# Reading a nanobody interface on a thiol-disulfide oxidoreductase

The target is a thiol-disulfide oxidoreductase from a Halobacteriovoraceae bacterium, and the binder is a 114-residue nanobody. All structures and outcomes here are computed, and none has been tested by experiment.

Target sequence: MKKGKILYDSYCKVCNLEIEHYKKIDENNFFEYVDIMGEGFEAKAYNLKTEQVHKYFHVINNENQILIGVDAFAYIWNQLDTFPILQRMYHNKIGNLILNLGYKFFVRFRKYLPRKKCDDNYCNI

Starting nanobody: QVQLVETGGGLVQPGGSLRLSCTASGFDFSTHQMTWYRQAPGKQRELVAVIIVQVPYTNYTDSVRGRFTISRDNTKNMVYLQMNSLKPEDTAVYYCNVGFSRSWGQGTQVTVSS

Backbone model:
Amino acid sequence: MKKGKILYDSYCKVCNLEIEHYKKIDENNFFEYVDIMGEGFEAKAYNLKTEQVHKYFHVINNENQILIGVDAFAYIWNQLDTFPILQRMYHNKIGNLILNLGYKFFVRFRKYLPRKKCDDNYCNI
Amino acid sequence: QVQLVETGGGLVQPGGSLRLSCTASGFDFSTHQMTWYRQAPGKQRELVAVIIVQVPYTNYTDSVRGRFTISRDNTKNMVYLQMNSLKPEDTAVYYCNVGFSRSWGQGTQVTVSS
């Protein structure tokens, strides 16, 4: 069975906490977790631009469809059966609007979130 | 319950243009991303273009970048694919979809032939 793929930024501390939660509860290994900060990562392999993968959250579902933003998170929540209140919000018209506004703010203010400090030349030698 | 109807395909000469349309129903179109895919004979379905609502984001597979333009009209529940400078390699059945749907429409055939 083809795995879904979650493209994530391991240097974003807040983002990484969420991804670690997904890894912990993904008991059936439904997802492959692809670190966009990893040494061999190439956005072109996914038909994406490097700038876009660093700016927006991407998930590739098991049918090779690319999901971005709130639609990507909702896919994860559904597959892993987690965050039931957020799943209900996603399917509610007003709730979905709130999630989309929240994601818009996240994208706009992402650069102020705590990041892993790394002297990249020395982190994984 | 998701219904997707693709139209606008046809036979065109290389260098020509077509505009595909997709009418979507059965979900709240205005809050979800929309994607165009294509499937050539004997090949797997591949991404062509994606457009989302939450942020100003569009993306295209490399082979169509600069030639195809995705757009949407949330008041009509429609997504469009403007295809310019068509090549024989663009010959395929084109589909639209929303990321959560496992259902596919019939698609619309695009044939680029001299």
């Amino acid at each position: 069975m083809k795995k879904g793929k979650i493209l994530y930024d391991s240097y974003c501390k807040v983002c990484n906490l969420e991804i670690e939660h997904y890894k912990k509860i993904d008991e059936n290994n439904f997802f492959e977790y692809v670190d966009i900060m990893g040494e061999g990562f190439e956005a072109k392999a996914y038909n994406l631009k490097t700038e876009q993968v660093h700016k927006y959250f991407h998930v590739i579902n098991n049918e090779n469809q690319i999901l971005i933003g709130v639609d990507a998170f909702a896919y994860i929540w559904n597959q892993l059966d987690t965050f039931p209140i957020l799943q209900r919000m996603y399917h509610n018209k007003i709730g979905n609007l709130i999630l989309n506004l929240g994601y818009k703010f996240f994208v706009r203010f992402r650069k102020y979130l705590p990041r892993k400090k790394c002297d990249d030349n020395y982190c994984n030698i | 319950q998701v219904q997707l109807v693709e139209t606008g395909g046809g036979l065109v000469q290389p260098g020509g243009s077509l505009r595909l349309s997709c009418t979507a129903s059965g979900f709240d179109f205005s809050t979800h991303q929309m994607t165009w895919y294509r499937q050539a004979p004997g090949k797997q379905r591949e991404l062509v273009a994606v457009i989302i609502v939450q942020v100003p984001y569009t993306n295209y597979t490399d082979s169509v970048r600069g030639r195809f333009t995705i757009s949407r009209d949330n008041t009509k529940n429609m997504v469009y694919l403007q295809m310019n400078s068509l090549k024989p390699e663009d010959t395929a059945v084109y589909y639209c979809n929303v990321g959560f749907s496992r259902s596919w429409g019939q698609g619309t055939q695009v044939t680029v032939s001299s």

Residues are numbered sequentially along each chain, with no antibody numbering scheme.

The starting design lies across a target strand and its neighboring helices. From CDR1, Gln33 hydrogen bonds to the backbone of target Ile66 and Ile68, while Thr31 and His32 reach the helices. From CDR2, Val50, Ile52 and Tyr57 gather around target Ile68. Framework residues Tyr37 and Trp104 rest on target Gln65, and Leu47 on target Ile66.

Each mutant is built from and compared with the reference, the best design up to that point.

## 1. p.Gln54Ser

Gln54, in CDR2, lies against target Asn100 and hydrogen bonds to it. The mutant is a far better predicted binder and becomes the reference.

Serine keeps both interactions. Meanwhile, binder Asp28 gains a salt bridge to target Lys93, and binder Thr31 adds packing on target Leu97 and a backbone hydrogen bond to Asn100. The shorter side chain may let CDR1 settle against the helix.

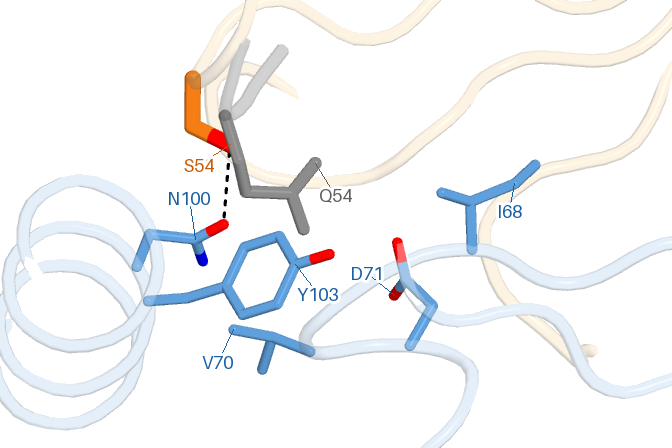
The p.Gln54Ser replacement near target Asp71, Asn100 and Tyr103, with the old side chain gray, the new one orange and target residues blue. Here and below, any dashes link polar atoms that lie close in one sampled model; the text counts only contacts that most of the models share.

## 2. p.Tyr57Ser + p.Ser101Leu

Tyr57, in CDR2, contacts target Gln52, Tyr56, His58 and Ile68, and hydrogen bonds to His58. Ser101, in CDR3, only grazes target Gln65. Together the replacements give a poorer predicted binder, so the reference stays.

Neither new residue holds a steady contact, the nanobody shifts, and its Asp28 salt bridge disappears. Serine cannot cover the surface that a tyrosine ring does, which is the likelier cause, though Leu101 may contribute.

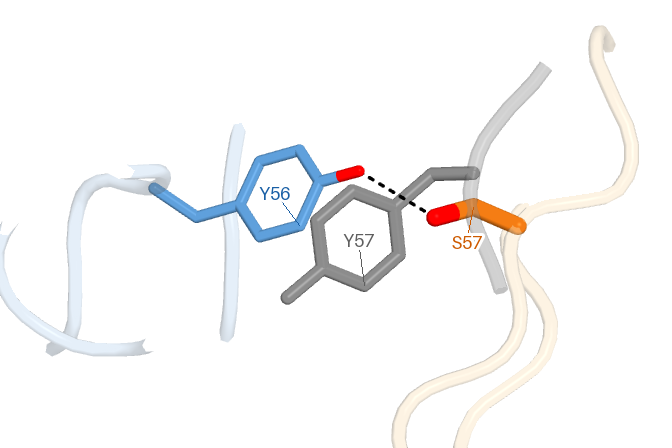
The p.Tyr57Ser replacement beside target Tyr56, with the old binder laid onto the new pose.

## 3. p.Thr31Leu + p.Gln33Val + p.Ser54Tyr

Thr31 touches target Asn96, Leu97 and Asn100. Gln33 bonds to the target strand's backbone and rests on Leu67 and Asp71, while Ser54 bonds to target Asn100. This combination is a much poorer predicted binder and is dropped.

No reliable pose emerges. Leucine and valine lack side-chain hydrogen-bonding groups, and tyrosine is far bulkier than serine, so any of the three could be responsible.

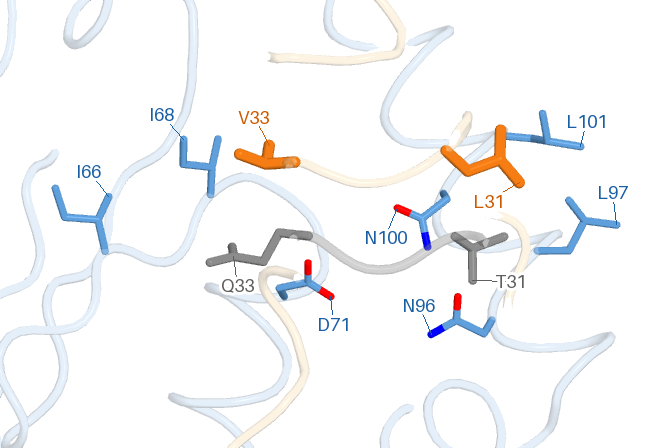
The p.Gln33Val and p.Thr31Leu replacements with target Ile66, Ile68, Asp71, Asn96, Leu97 and Asn100.

## 4. p.Tyr57Pro + p.Ser101Gly

Tyr57 spans the target patch around His58 and Ile68, and Ser101 sits at the edge of target Gln65. The result is a far poorer predicted binder, and the reference is unchanged.

The nanobody cannot be placed with confidence. Proline removes the aromatic ring and constrains the backbone, while glycine may loosen CDR3. Both mutants lacking Tyr57 suggest that it matters, but both also alter position 101.

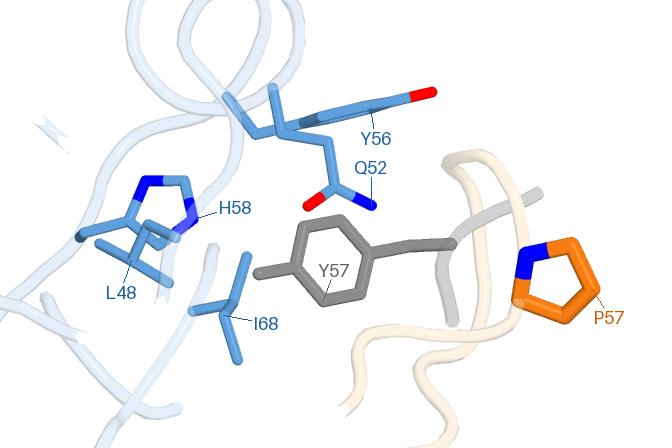
The p.Tyr57Pro replacement, laid onto the earlier pose, with target Gln52, Tyr56, His58 and Ile68.

## 5. p.Gln33Trp + p.Ile52Phe + p.Gly99Asn

Gln33 bonds to the target strand, and Ile52 rests on target Ile68. Gly99, in CDR3, lightly brushes target Leu67, Asp71 and Tyr90. With all three replaced, the nanobody is a much poorer predicted binder and is set aside.

It has no dependable pose. Every replacement adds volume near the center of the interface, so crowding is plausible, although it cannot be pinned on one position.

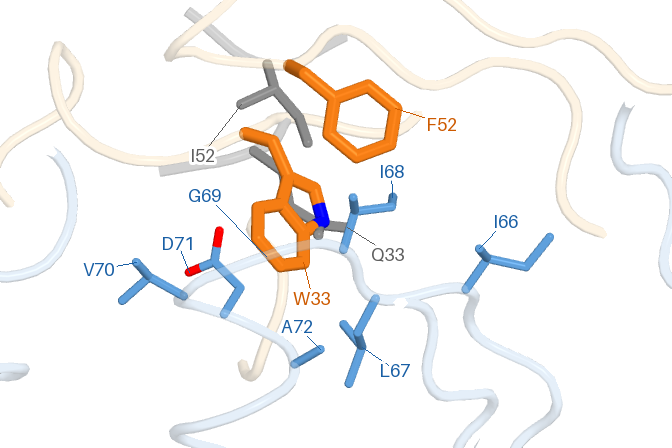
The p.Gln33Trp and p.Ile52Phe replacements, laid onto the earlier pose, with target Ile66 through Ala72.

## 6. p.Thr31Val + p.Gly99Glu

Thr31 hydrogen bonds to target Asn96 and leans on Leu97, while Gly99 lies near target Asp71. The pair makes a far poorer predicted binder and is not kept.

The placement is too uncertain for reading contacts. Valine preserves threonine's shape without its hydroxyl, and glutamate may force both bulk and negative charge against the target's aspartate.

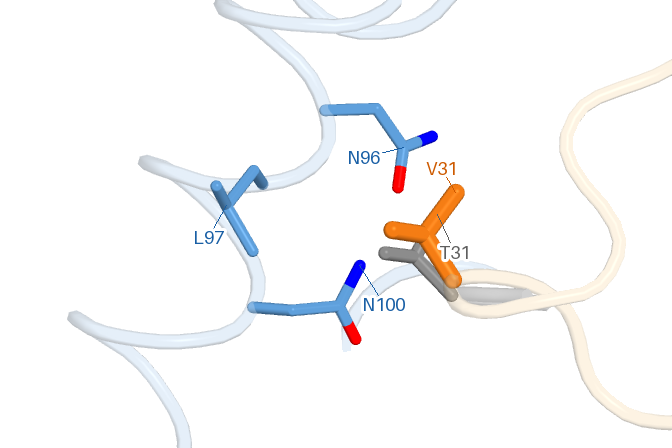
The p.Thr31Val replacement with target Asn96, Leu97 and Asn100.

## 7. p.Val55His

Val55, in CDR2, nestles against target Tyr56 and Tyr103. This single replacement yields a much poorer predicted binder, so valine stays.

No convincing pose is found. The two tyrosines probably suit a branched hydrophobic side chain better than histidine's polar ring.

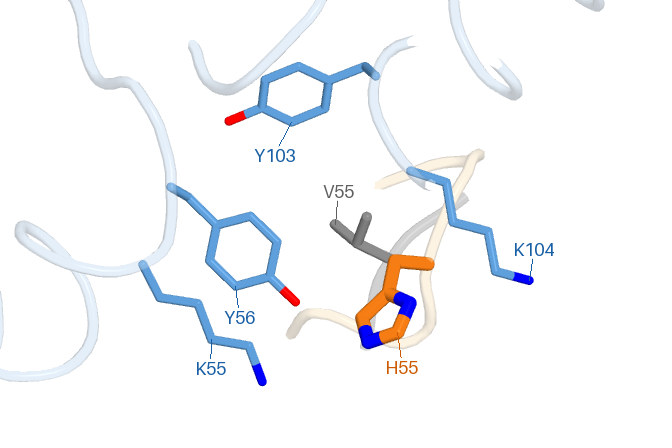
The p.Val55His replacement with target Lys55, Tyr56, Tyr103 and Lys104.

## 8. p.Gln33Lys

Gln33 hydrogen bonds to the backbone of target Ile66 and Ile68, with Asp71 alongside. The lysine mutant is a far poorer predicted binder and is discarded.

Its pose is unreliable, even though lysine might seem a natural partner for Asp71. An amide can both donate and accept hydrogen bonds along a strand, whereas lysine only donates. Valine and tryptophan cannot match that pairing either, which suggests a specific need for glutamine's chemistry.

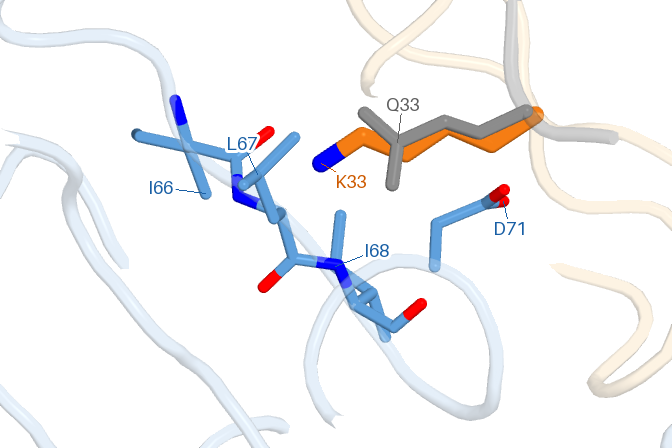
The p.Gln33Lys replacement, laid onto the earlier pose, with target Ile66, Leu67, Ile68 and Asp71.

## 9. p.Ser54Leu + p.Pro56Leu + p.Phe100Asn

Ser54 bonds to target Asn100, and the backbone of Pro56 to target Tyr56. Phe100, in CDR3, occupies a pocket formed by target Leu67, Ala74, Tyr75, Asn78 and Tyr90. As a predicted binder the mutant is about level with the reference, which is retained.

Leu54 trades its hydrogen bond for broader packing on target Leu97, Asn100 and Leu101, while Leu56 makes no lasting contact. The binder's new Asn100 touches less of the pocket but bonds to target Asn61. Gains and losses may cancel.

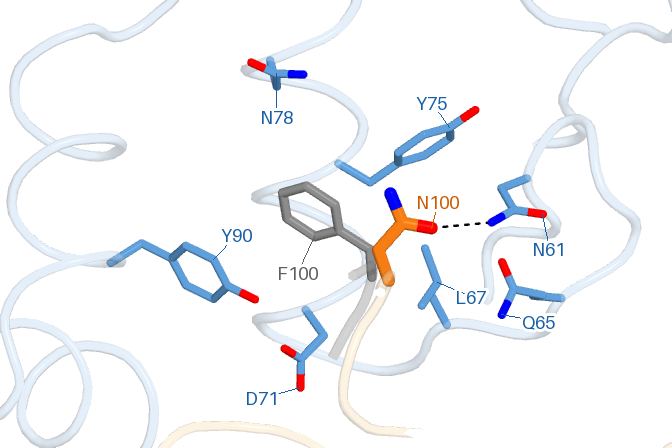
The p.Phe100Asn replacement with target Asn61, Leu67, Tyr75, Asn78 and Tyr90.

## 10. p.Val55Ile + p.Thr58Ile + p.Phe100Asp

Val55 touches target Tyr56 and Tyr103, Thr58 bonds through its backbone to target Gln52, and Phe100 fills the pocket by target Tyr75. A better predicted binder results, and all three replacements enter the reference.

Ile55 keeps both tyrosines and also reaches target Lys104. Ile58 preserves the backbone bond, but Asp100 retains only target Leu67. Extra packing at 55 may help, though no replacement is tested alone and the contacts do not explain why vacating much of the pocket is tolerated.

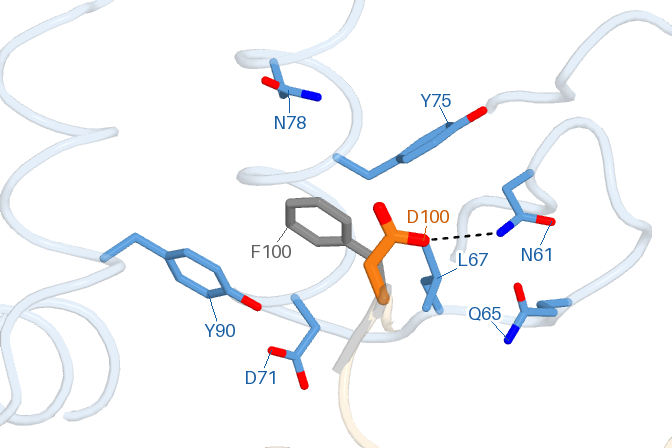
The p.Phe100Asp replacement with target Leu67, Asp71, Tyr75, Asn78 and Tyr90.

## 11. p.His32Asp + p.Asp100Tyr

His32, in CDR1, hydrogen bonds to target Asp71 and Tyr90, and Asp100 touches target Leu67. This mutant is a better predicted binder and takes over as the reference.

Tyr100 restores the packing that phenylalanine had and adds a hydrogen bond to target His91. Asp32 rests on target Asn100 but brings like charge close to Asp71, and the binder's Asp28 salt bridge is lost. The refilled pocket plausibly outweighs these costs, although the two effects cannot be separated.

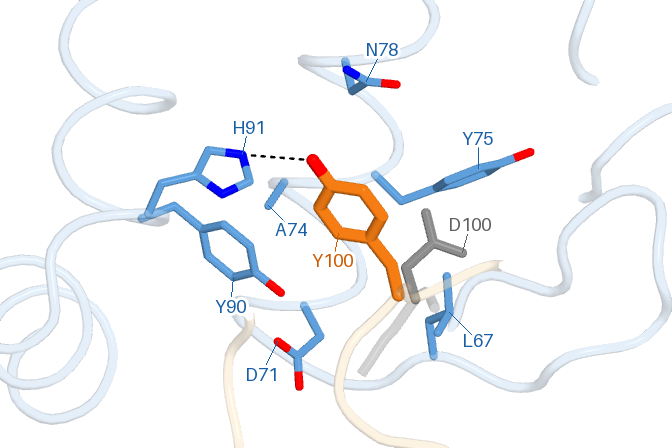
The p.Asp100Tyr replacement with target Leu67, Ala74, Tyr75, Asn78, Tyr90 and His91.

## 12. p.Ser30His + p.Asn97Thr + p.Arg102Tyr

Ser30, in CDR1, bonds to target Asp71 and Asn96 and lies against Tyr90. In CDR3, Asn97 skims target Gln65, and Arg102 bonds to target Asn62 and Tyr75. The three make a poorer predicted binder and are not carried forward.

His30 only brushes target Lys93 and Asn96, and Thr97 remains marginal. Tyr102 lies on target Tyr75 and bonds to Gln79. These new contacts may not repay the lost serine and arginine hydrogen bonds.

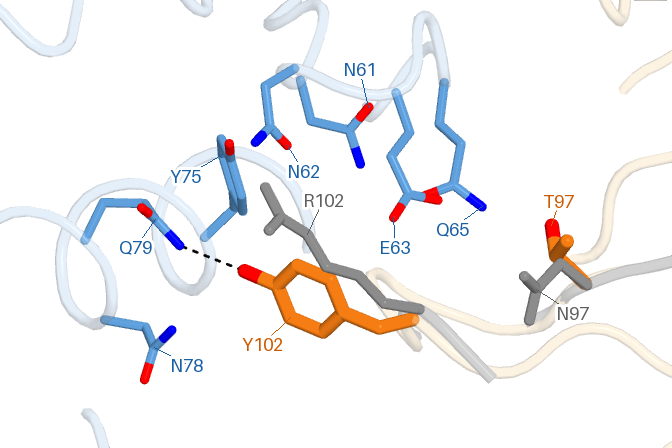
The p.Arg102Tyr and p.Asn97Thr replacements with target Asn62, Gln65, Tyr75 and Gln79.

## 13. p.Ser30Asn

Ser30 links target Asp71 and Asn96 beside Tyr90. With asparagine, the nanobody is neither a clearly better nor a clearly poorer predicted binder, so serine remains.

Asn30 bonds instead to the backbone of target Tyr90 and rests against Tyr90 and Asn96. A small polar residue seems able to find alternative partners here.

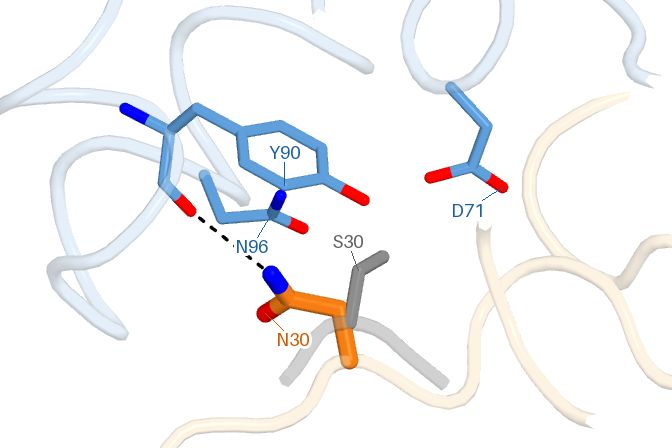
The p.Ser30Asn replacement with target Asp71, Tyr90 and Asn96.

## 14. p.Asp32Asn + p.Tyr100Phe

Asp32 sits near target Asp71 and touches Asn100, while Tyr100 fills the pocket and bonds to target His91. The outcome is a poorer predicted binder, leaving the reference in place.

Asn32 removes the charge conflict and bonds to target Asp71 and Tyr90, and the binder's Asp28 salt bridge returns. Phe100 keeps the packing but cannot bond to His91. The tyrosine hydroxyl may therefore matter, or Asp32 may help in a way the contacts do not reveal.

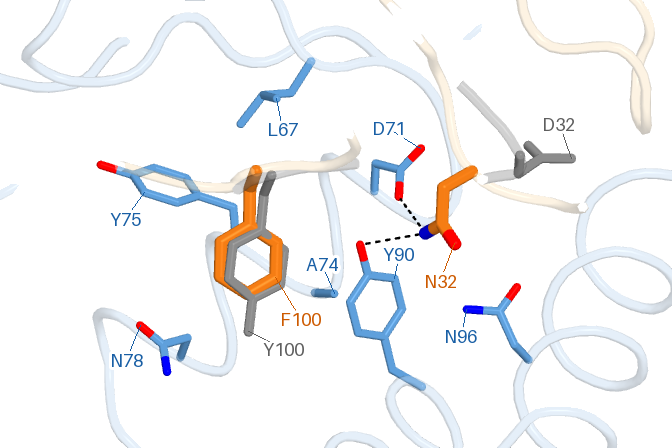
The p.Tyr100Phe and p.Asp32Asn replacements with target Leu67, Asp71, Tyr75, Tyr90 and Asn96.

## 15. p.Gly99Arg

Gly99 makes only glancing contact with target Leu67, Asp71 and Tyr90. Arginine here gives a far poorer predicted binder and is rejected.

Arg99 presses on target Asp71 and Tyr90, while binder Ser30 loses its packing on Tyr90 and Asp32 loses target Asn100. The long side chain probably displaces CDR1. Together with the asparagine and glutamate mutants, this points to a shortage of room.

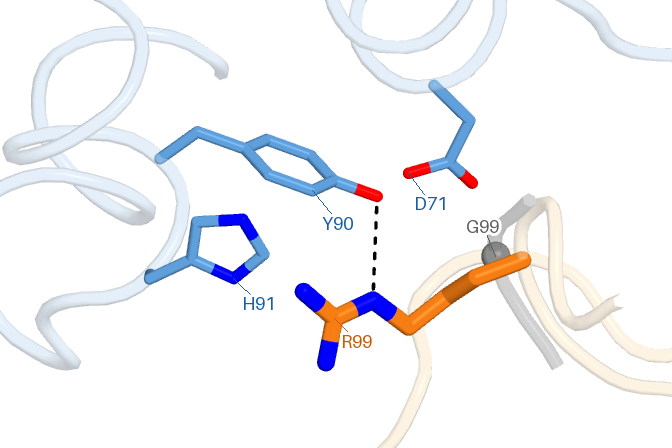
The p.Gly99Arg replacement with target Asp71, Tyr90 and His91.

## 16. p.Asn97Asp

Asn97, at the base of CDR3, scarcely reaches target Gln65. The mutant is a much poorer predicted binder, and asparagine is kept.

Asp97 gains a hydrogen bond to Gln65, so the contacts do not account for the decline. One possibility is the cost of partly burying a charge.

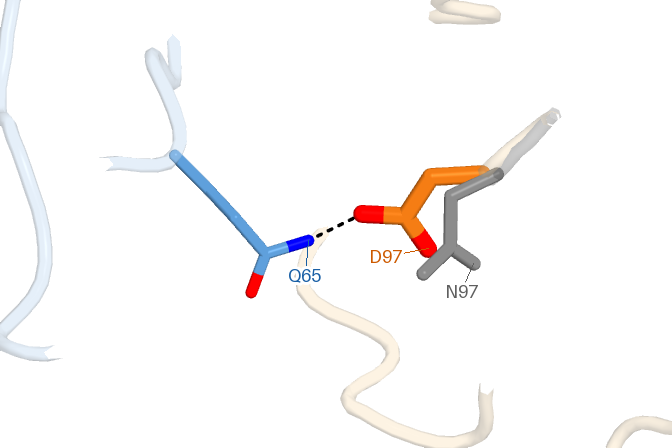
The p.Asn97Asp replacement beside target Gln65.

## The final design

The best design overall is mutant 11, which differs from the start by p.His32Asp + p.Gln54Ser + p.Val55Ile + p.Thr58Ile + p.Phe100Tyr. It is a far better predicted binder than the starting nanobody, with a confidently modelled interface.

Final sequence: QVQLVETGGGLVQPGGSLRLSCTASGFDFSTDQMTWYRQAPGKQRELVAVIIVSIPYINYTDSVRGRFTISRDNTKNMVYLQMNSLKPEDTAVYYCNVGYSRSWGQGTQVTVSS

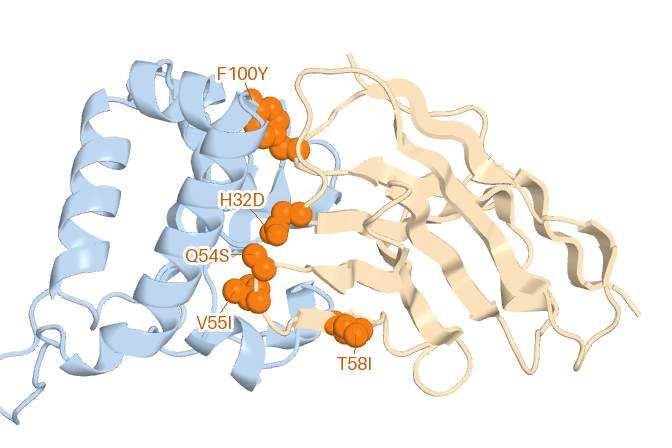
The whole final complex, with the target pale blue, the binder pale orange and side chains that differ from the start as orange spheres.

## What this target wants

Along the target's Ile66 to Ile68 strand, the predictions favor glutamine at binder position 33 for backbone hydrogen bonding, with hydrophobic support from Leu47 and Ile52. In CDR2 they favor serine over glutamine at 54, a branched hydrophobic residue at 55 against target Tyr56, and tyrosine at 57 against target His58 and Ile68.

The target pocket between Leu67, Tyr75 and Tyr90 tolerates smaller polar residues, but the best model fills it with binder Tyr100, whose hydroxyl reaches target His91. A small polar residue suits binder position 30, and Arg102 supplies hydrogen bonds at the rim. The evidence for positions 32, 57, 58, 100 and 102 comes only from combined replacements.

The predictions argue against lysine at 33, histidine at 55, aspartate at 97 and added bulk in place of Gly99. A new contact is not enough to improve a predicted binder, especially if it disturbs those already in place.